The target is a GGDEF domain-containing protein from an unclassified Variovorax, and the sequence used here may represent just one of its domains.

Target sequence: MGLGVELVSRLAPLVQDVVITGHDRDAVGMLVFPSAQAGQRPREELTAALLRTMRAMHDEGAGSSRCPVRALVLTSPPDIDAGEITDKGYINQRAVLLRRAAEVERLHADVCDPEVVRGD

The site is built mostly from the target's residues P77 to I91, a largely looped stretch that mixes hydrophobic side chains with charged ones. Beside it lie the strand residues Q16 and D17, along with V8, A12, S35 and A36. The binder is a 79-residue minibinder.

Starting sequence: DETEYYIEKFLERYPEIKEYLEEEDDEDDEYDEYYASYYGRRFINLLAYFYEEGRLSRRQLRVLRRVIRKYLRLRRREQ

The two are predicted to dock like this:
């Protein structure tokens, strides 16, 4: 049971999947694929859930540096034809990171981005 | 509920997958639990948005039919 599965479980039913980012950086972040249900609700609800969850996991794992402290919600779902979903129906994390590299850079940029939810 | 509704709509649109859904499969039990309880339901519901925006591609349908079959098998085990 990995970190991504734990995050989706805590964020249910608002999050379909997450991809952890920043393994080579000072802080860990995540790209967030919202669920269909989240798309029918105000974005503020998802943002609040992300913030609460990141803070809770940080408090629970004092001394752990691998819990996400930043989140960016993606606006397009995983693209099966671009390889972001495997033939078995799992998220292909490497494909997402490659294809969504611009979003990863936004997530970890030094400048304030209002769309990036910061838990730090 | 919502997942069952979308499965029904897909079967109406793509009746050819019905035979595939009845086939036996000896896949890993750990995978089956993952599909049913965590990923499969959400994946089927997410693809409902794609259905409303047009036809699914052949690759999309191939992935979807596999996920639906695993979901249905695990639902039968829960009963």
């Amino acid at each position: 049971m990995g970190l991504g599965v734990e995050l989706v479980s805590r964020l249910a039913p608002l999050v379909q999947d997450v991809v952890i980012t920043g393994h080579d950086r000072d802080a860990v972040g995540m790209l967030v694929f919202p669920s269909a249900q989240a798309g029918q609700r105000p974005r503020e609800e998802l943002t609040a859930a992300l913030l609460r969850t990141m803070r809770a996991m940080h408090d629970e794992g004092a001394g752990s540096s691998r819990c996400p402290v930043r989140a960016l919600v993606l606006t397009s779902p995983p693209d099966i034809d671009a390889g972001e979903i495997t033939d078995k129906g799992y998220i292909n994390q490497r494909a997402v990171l490659l294809r969504r590299a611009a979003e990863v850079e936004r997530l970890h940029a030094d400048v304030c981005d209002p769309e990036v939810v910061r838990g730090d | 509920d919502e997942t069952e509704y979308y499965i029904e709509k897909f079967l109406e649109r793509y009746p050819e997958i019905k035979e595939y859904l009845e086939e036996e499969d000896d896949e890993d039990d750990e995978y089956d639990e993952y599909y049913a309880s965590y990923y499969g339901r959400r994946f089927i519901n997410l693809l409902a948005y794609f259905y409303e925006e047009g036809r699914l591609s052949r690759r999309q349908l191939r992935v979807l039919r596999r996920v639906i079959r695993k979901y249905l098998r695990l639902r039968r085990r829960e009963q």

All complexes described here are models, and the binding outcomes are predictions drawn from them rather than measurements. Each design makes swaps in the parent sequence, meaning the best binder so far, and is compared with it. The first parent is the starting sequence, which cannot be placed reliably on the target.

The first design makes the swaps Y38W and Y49F, both in the binder's third helix. Of the two, parent and variant, the better predicted binder is the parent. Tryptophan enlarges one aromatic side chain, and phenylalanine removes the hydroxyl from the other. Neither sequence settles into a dependable complex, so contacts cannot explain the difference. The parent is kept.

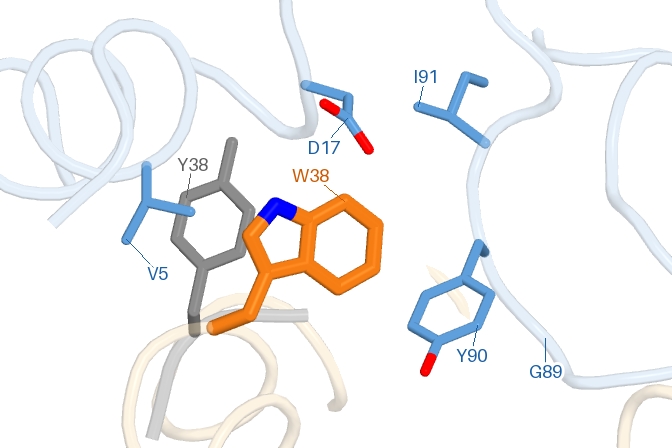
Y38W near the target's V5, D17 and Y90, with the old binder laid onto the new pose, the old side chain in gray, the new one in orange and target residues in blue. The close-ups each come from a single predicted structure, whose polar contacts are dashed; the discussion ignores those that don't recur across predictions.

Once Y35H in a loop and Y39A in helix 3 are introduced, the binder is predicted to bind more tightly. It now takes up a definable position, although neither new residue keeps hold of the target. Shedding tyrosine bulk may help the surfaces meet, but the two effects cannot be separated. Both swaps enter the parent sequence.

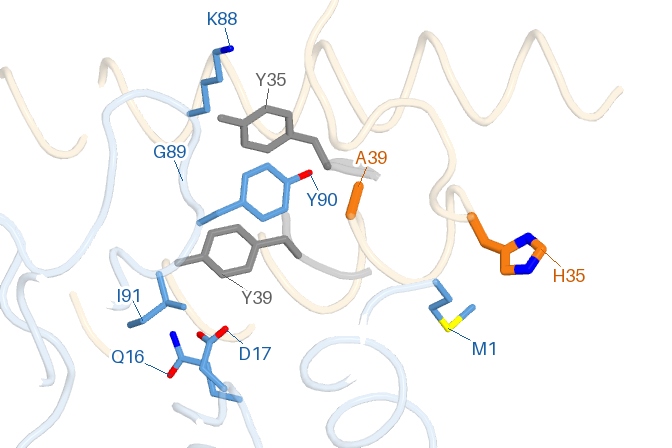
Y35H and Y39A, with the target's Q16, D17 and K88 to I91.

Given I17A, in helix 2, the model would expect improved binding. Neither isoleucine nor alanine makes lasting contact with the target, so the effect is presumably indirect, perhaps through the way the helices sit together. The binder's Y49 gains a hydrogen bond to the target's D17, giving up one to the backbone of P34 and its contact with P77. The binder's Y34 also leaves the target's V5. I17A is carried forward.

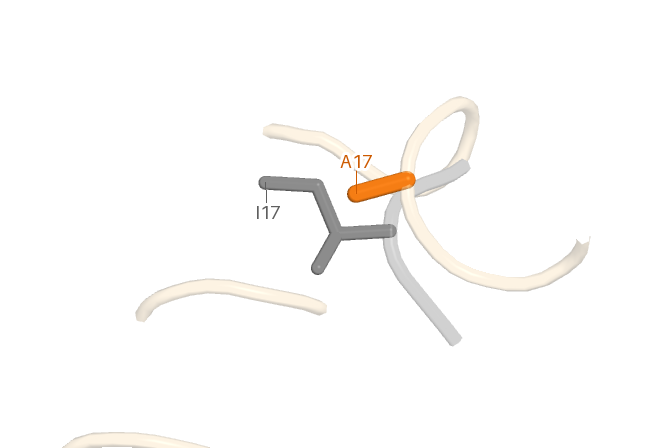
I17A, with no target residue close enough to be drawn.

The next design pairs A48G in helix 3 with R66L in helix 4. Computed against the parent, the outcome is strongly negative for binding. In the parent, A48 grazes the target's Q16 and R66 rests against its K88, whereas the variant has no reliable placement. Glycine tends to loosen a helix, and leucine lacks arginine's reach and charge, so either could be responsible. Neither is kept.

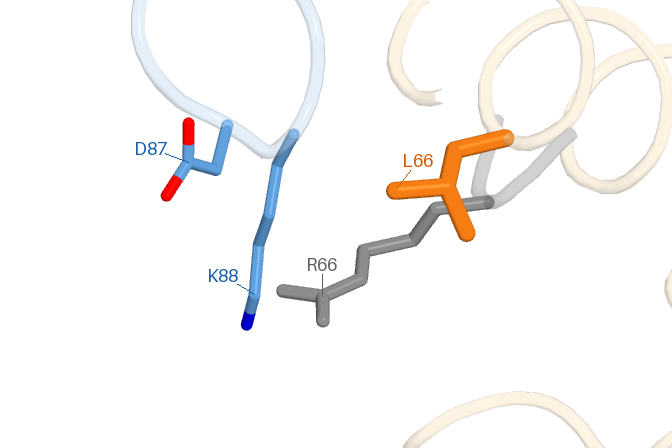
R66L beside the target's D87 and K88.

R66I alone likely makes the binder much looser than the parent. Isoleucine still touches the target's K88, but the binder's L46 loses the target's G89, and R59 loses its salt bridge to the target's D81. The binder's Y49 trades D17 for its earlier target partners, P34 and P77. Touching K88 is evidently not enough, and arginine's length or its charge near the target's D87 may help to seat the binder. The parent stands.

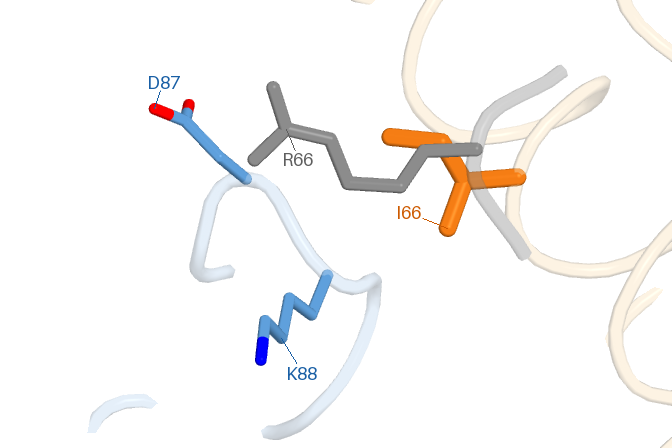
R66I with the target's D87 and K88.

Combining H35Y with R66I seems, in the model, to diminish affinity greatly. The restored tyrosine replaces a loop histidine with no stable target partner, and the complex becomes too uncertain to interpret. R66I is already costly alone, so this design says little about position 35. Both swaps are dropped.

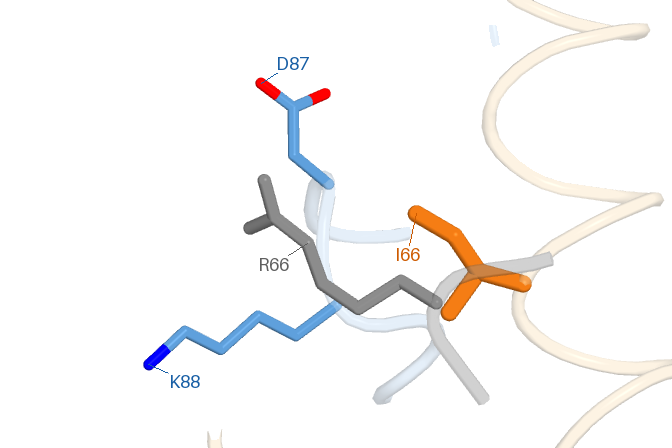
R66I in the double variant, near the target's D87 and K88.

Another design places L46F and Y49H in helix 3. Of the two sequences, the parent is by far the better predicted binder. Its L46 lies against the target's I85 and G89, while its Y49 contacts the target's Q16, D17, F33 and P78 and hydrogen bonds to D17. With both side chains changed, no dependable arrangement emerges, and the parent is retained.

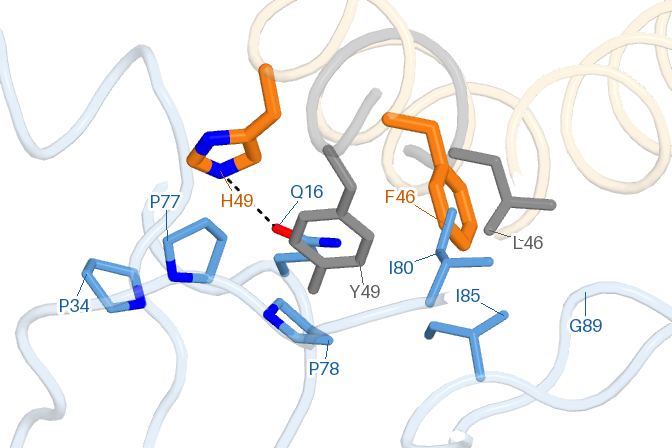
L46F and Y49H among the target's Q16, P77, P78, I85 and G89.

Once Y49H is introduced by itself, the binder is expected to be much weaker. This swap is therefore enough to unsettle the complex without L46F. Histidine is shorter than tyrosine and may be unable to reach the target's D17 or to form a useful bond in its place. The parent is unchanged.

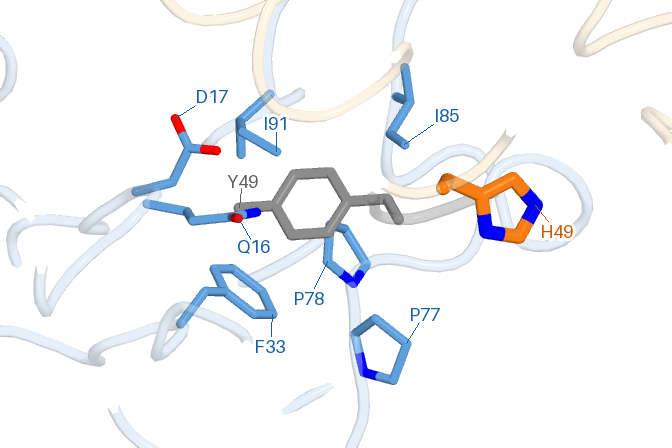
Y49H laid onto the earlier design's pose, with the target's Q16, D17, F33 and P78.

Given D28S in a loop and Q60M in helix 4, the model would expect sharply diminished binding. The parent's D28 only brushes the target's K88, as its Q60 does the target's I80, yet the variant cannot be positioned with confidence. One swap removes a charge and the other a hydrogen-bonding amide, but such light contacts do not explain so large a loss. Neither swap is adopted.

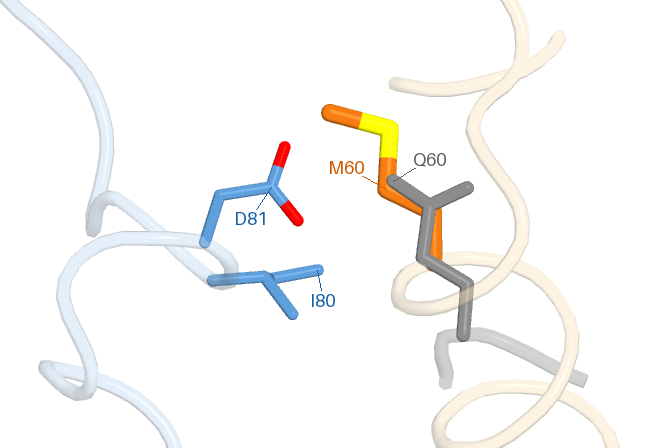
Q60M beside the target's I80 and D81.

The following design changes neighbors in helix 3, Y49D and F50H. Computed against the parent, the outcome is positive for binding. Aspartate gives up tyrosine's broad contact and its bond to the target's D17, instead hydrogen bonding to Q16 and touching P77. Phenylalanine lay against the target's I80 and I85, while histidine stays on I80 and adds a hydrogen bond to its backbone.

Nearby, the binder's R42 gains contact with the target's Y90, and N45 meets the target's S35 and bonds to the backbone of A36. The binder's L46 loses the target's G89, and R59 its salt bridge to D81. Well-placed polar groups appear to suit this patch better than the two large rings, though neither swap can be credited alone. Both join the parent sequence.

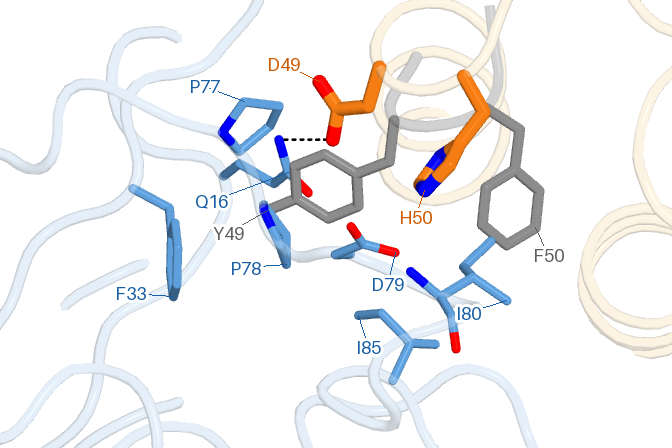
Y49D and F50H, with the target's Q16, P77, P78, I80 and I85.

L46F with D49H likely makes the binder far looser than this new parent. The binder shifts, and position 46 moves from the target's I85 to its Q16, P77 and P78. Histidine at 49 touches the target's A36 in place of aspartate's bond to Q16, and the binder's N45 and H50 lose their hydrogen bonds to the target backbone. The larger side chains may push helix 3 out of register. The parent is kept.

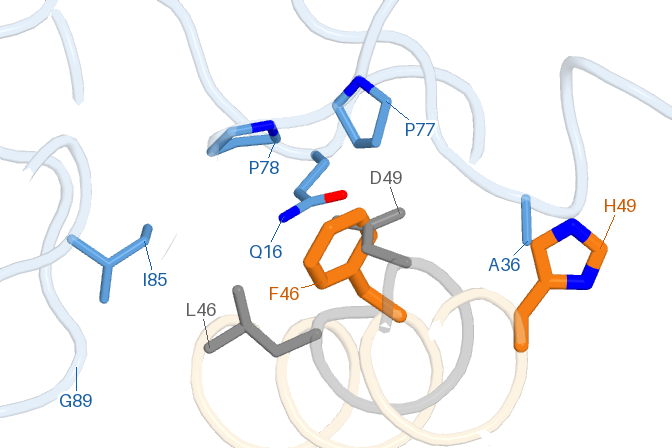
L46F and D49H, with the target's Q16, A36, P77, P78 and I85.

R42M and N45L, both in helix 3, seem to diminish predicted affinity severely. The parent's R42 forms a salt bridge with the target's D17, bonds to the backbone of G89 and leans on Y90, and its N45 bonds to the backbone of A36. The hydrophobic replacements cannot make these bonds. In the shifted complex, methionine meets the target's Q16 and S35, and leucine only skims A36 and Q37.

The binder's Y38 finds the target's A12 and P13, and F43 takes over from L46 against the target's I85, but D49 loses its partners. New hydrophobic contact apparently fails to repay the lost polar bonds, and both swaps are discarded.

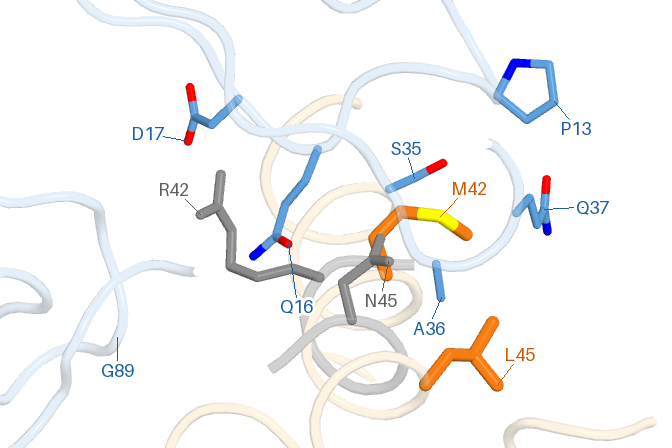
R42M and N45L, with the target's Q16, D17, S35, A36 and G89.

R66I is next tested alone in the present parent. Of the two, the parent is predicted to bind much better. Isoleucine leaves the target's K88 and just reaches D87 as the binder moves. The binder's R42 loses the target's G89 and Y90, and L46 loses I85, while new contacts form with the target's S9, A12 and Q16. This suggests that R66 helps hold the binder against the target's long loop, and arginine stays.

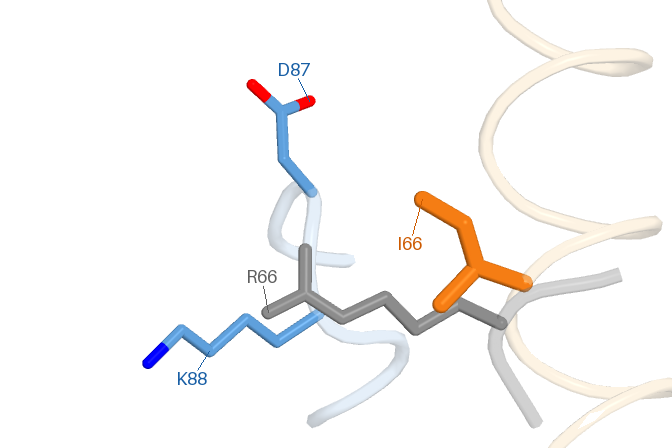
R66I next to the target's D87 and K88.

Once H35Y and R66I are introduced together into this parent, the modeled binder becomes far weaker. The binder's H35 has no steady contact to lose, but R66 sat against the target's K88, and the variant finds no convincing position. Tyrosine again fails to rescue the loss of arginine, and the parent stands.

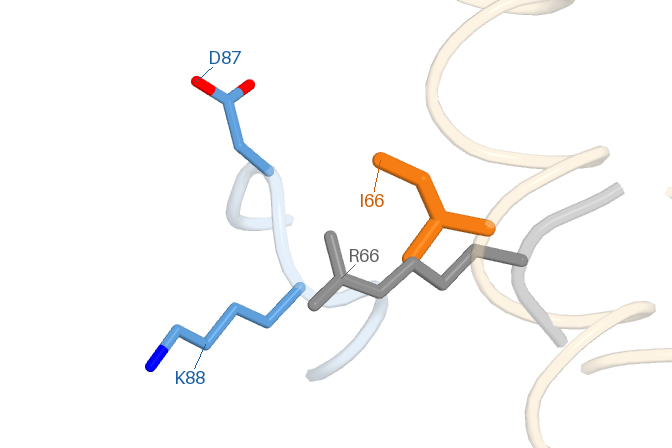
R66I in the variant that also carries H35Y, with the target's D87 and K88.

Given Y31K in a loop and N45F in helix 3, the model would expect greatly diminished binding. Lysine does not maintain the contact that Y31 makes with the target's Y90. Phenylalanine still touches the target's Q16, but loses S35 and cannot bond to the backbone of A36. The binder's H50 also loses its bond to the target's I80, and a new one from R59 to the backbone of I85 evidently does not compensate. Either swap may be at fault, and neither is kept.

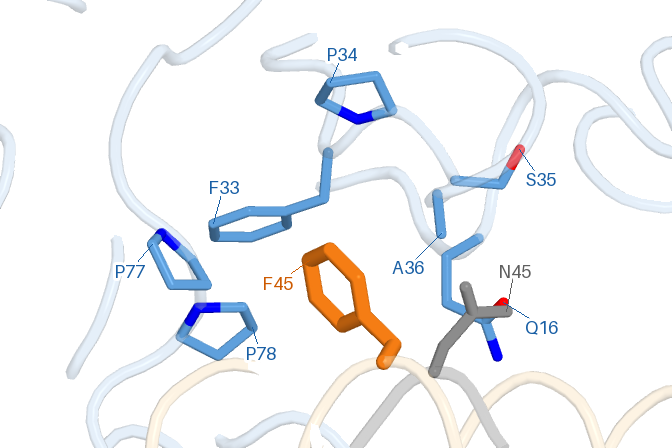
N45F among the target's Q16, S35 and A36.

A further design combines L46F and R66I. Computed against the parent, the outcome is heavily negative for binding. The swaps replace the binder residues that meet the target's I85 and K88, and the complex can no longer be modeled with confidence. R66I could account for this unaided, so the cost of L46F remains uncertain. The parent is retained.

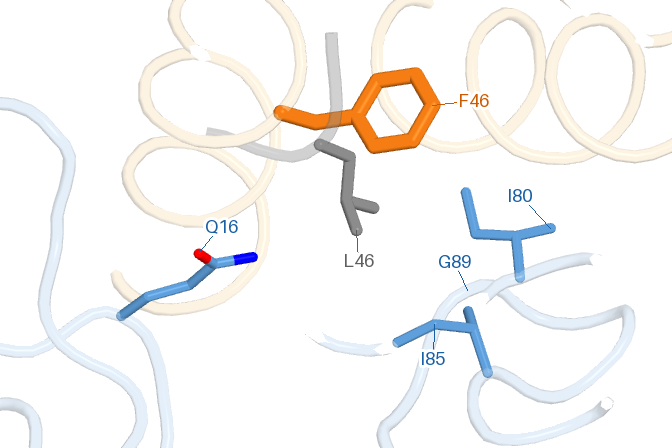
L46F with the target's Q16, I80, I85 and G89.

L46F with H50F likely makes the binder much looser than the parent. Phenylalanine at 50 cannot form histidine's hydrogen bond to the backbone of the target's I80, and a ring at 46 may crowd the target's I85. Both explanations are inferences, since the variant lacks a trustworthy placement. Neither swap is carried forward.

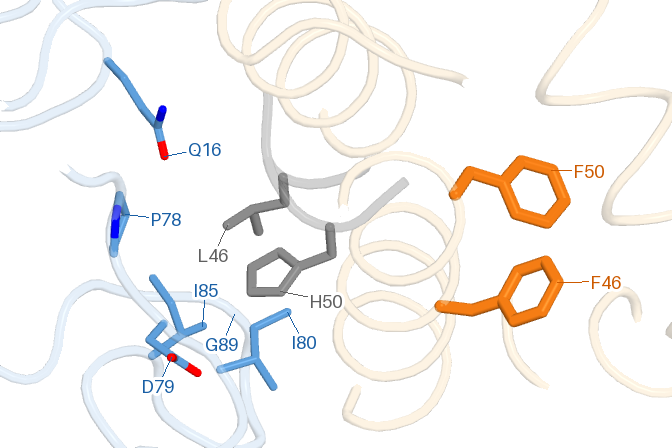
L46F and H50F laid onto the earlier design's pose, with the target's P78, I80, I85 and G89.

H50F with R66I seems to diminish modeled affinity steeply. The parent holds the target's I80 through H50 and its K88 through R66, while the variant has no well-defined complex. The result fits a role for histidine's hydrogen bond, but cannot establish it while R66I is present. The parent is unchanged.

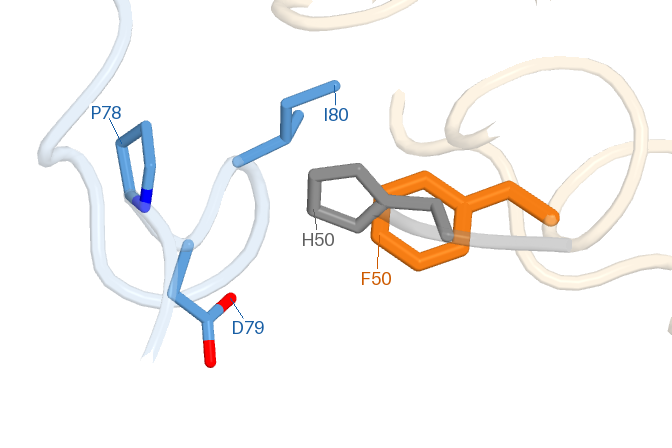
H50F laid onto the earlier design's pose, with the target's P78, D79 and I80.

The best design overall therefore carries I17A, Y35H, Y39A, Y49D and F50H. It is predicted to bind far better than the starting sequence, and its interface is modeled with confidence.

Final sequence: DETEYYIEKFLERYPEAKEYLEEEDDEDDEYDEYHASYAGRRFINLLADHYEEGRLSRRQLRVLRRVIRKYLRLRRREQ

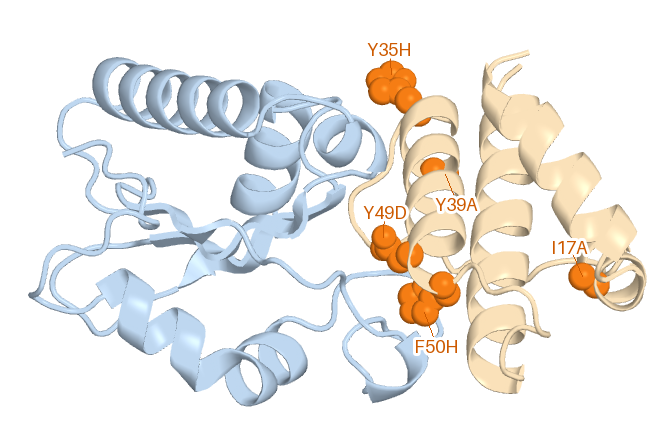
The whole final complex, with the target in pale blue, the binder in pale orange and the side chains that differ from the start as orange spheres.

For this target, the predictions favor a binder whose third helix offers precisely placed polar groups. Arginine at 42 pairs with the target's D17 and the backbone of G89, and asparagine at 45 bonds to the backbone of A36. Aspartate at 49 engages the target's Q16, and histidine at 50 the backbone of I80. Hydrophobic contact comes from the binder's L46 against the target's I85 and Y38 against V8.

Helix 4 and the loops complete the modeled interface. The binder's R59 and R62 form salt bridges with the target's D87, while S57 and Q60 bond to D81 and V63 covers I80. The binder's Y31, E33 and K70 gather around the target's Y90, and R66 rests against K88. Away from direct contact, the predictions favor alanine at binder position 17, and histidine at 35 together with alanine at 39.

The clearest swaps to avoid are R66I and Y49H, each predicted to be very costly alone. Phenylalanine at 46 and hydrophobic replacements at 42, 45, 50 or 60 also fare poorly, although they are seen only alongside other swaps. Overall, the predictions favor keeping the binder's charged and hydrogen-bonding side chains at this interface over trading them for more hydrophobic surface.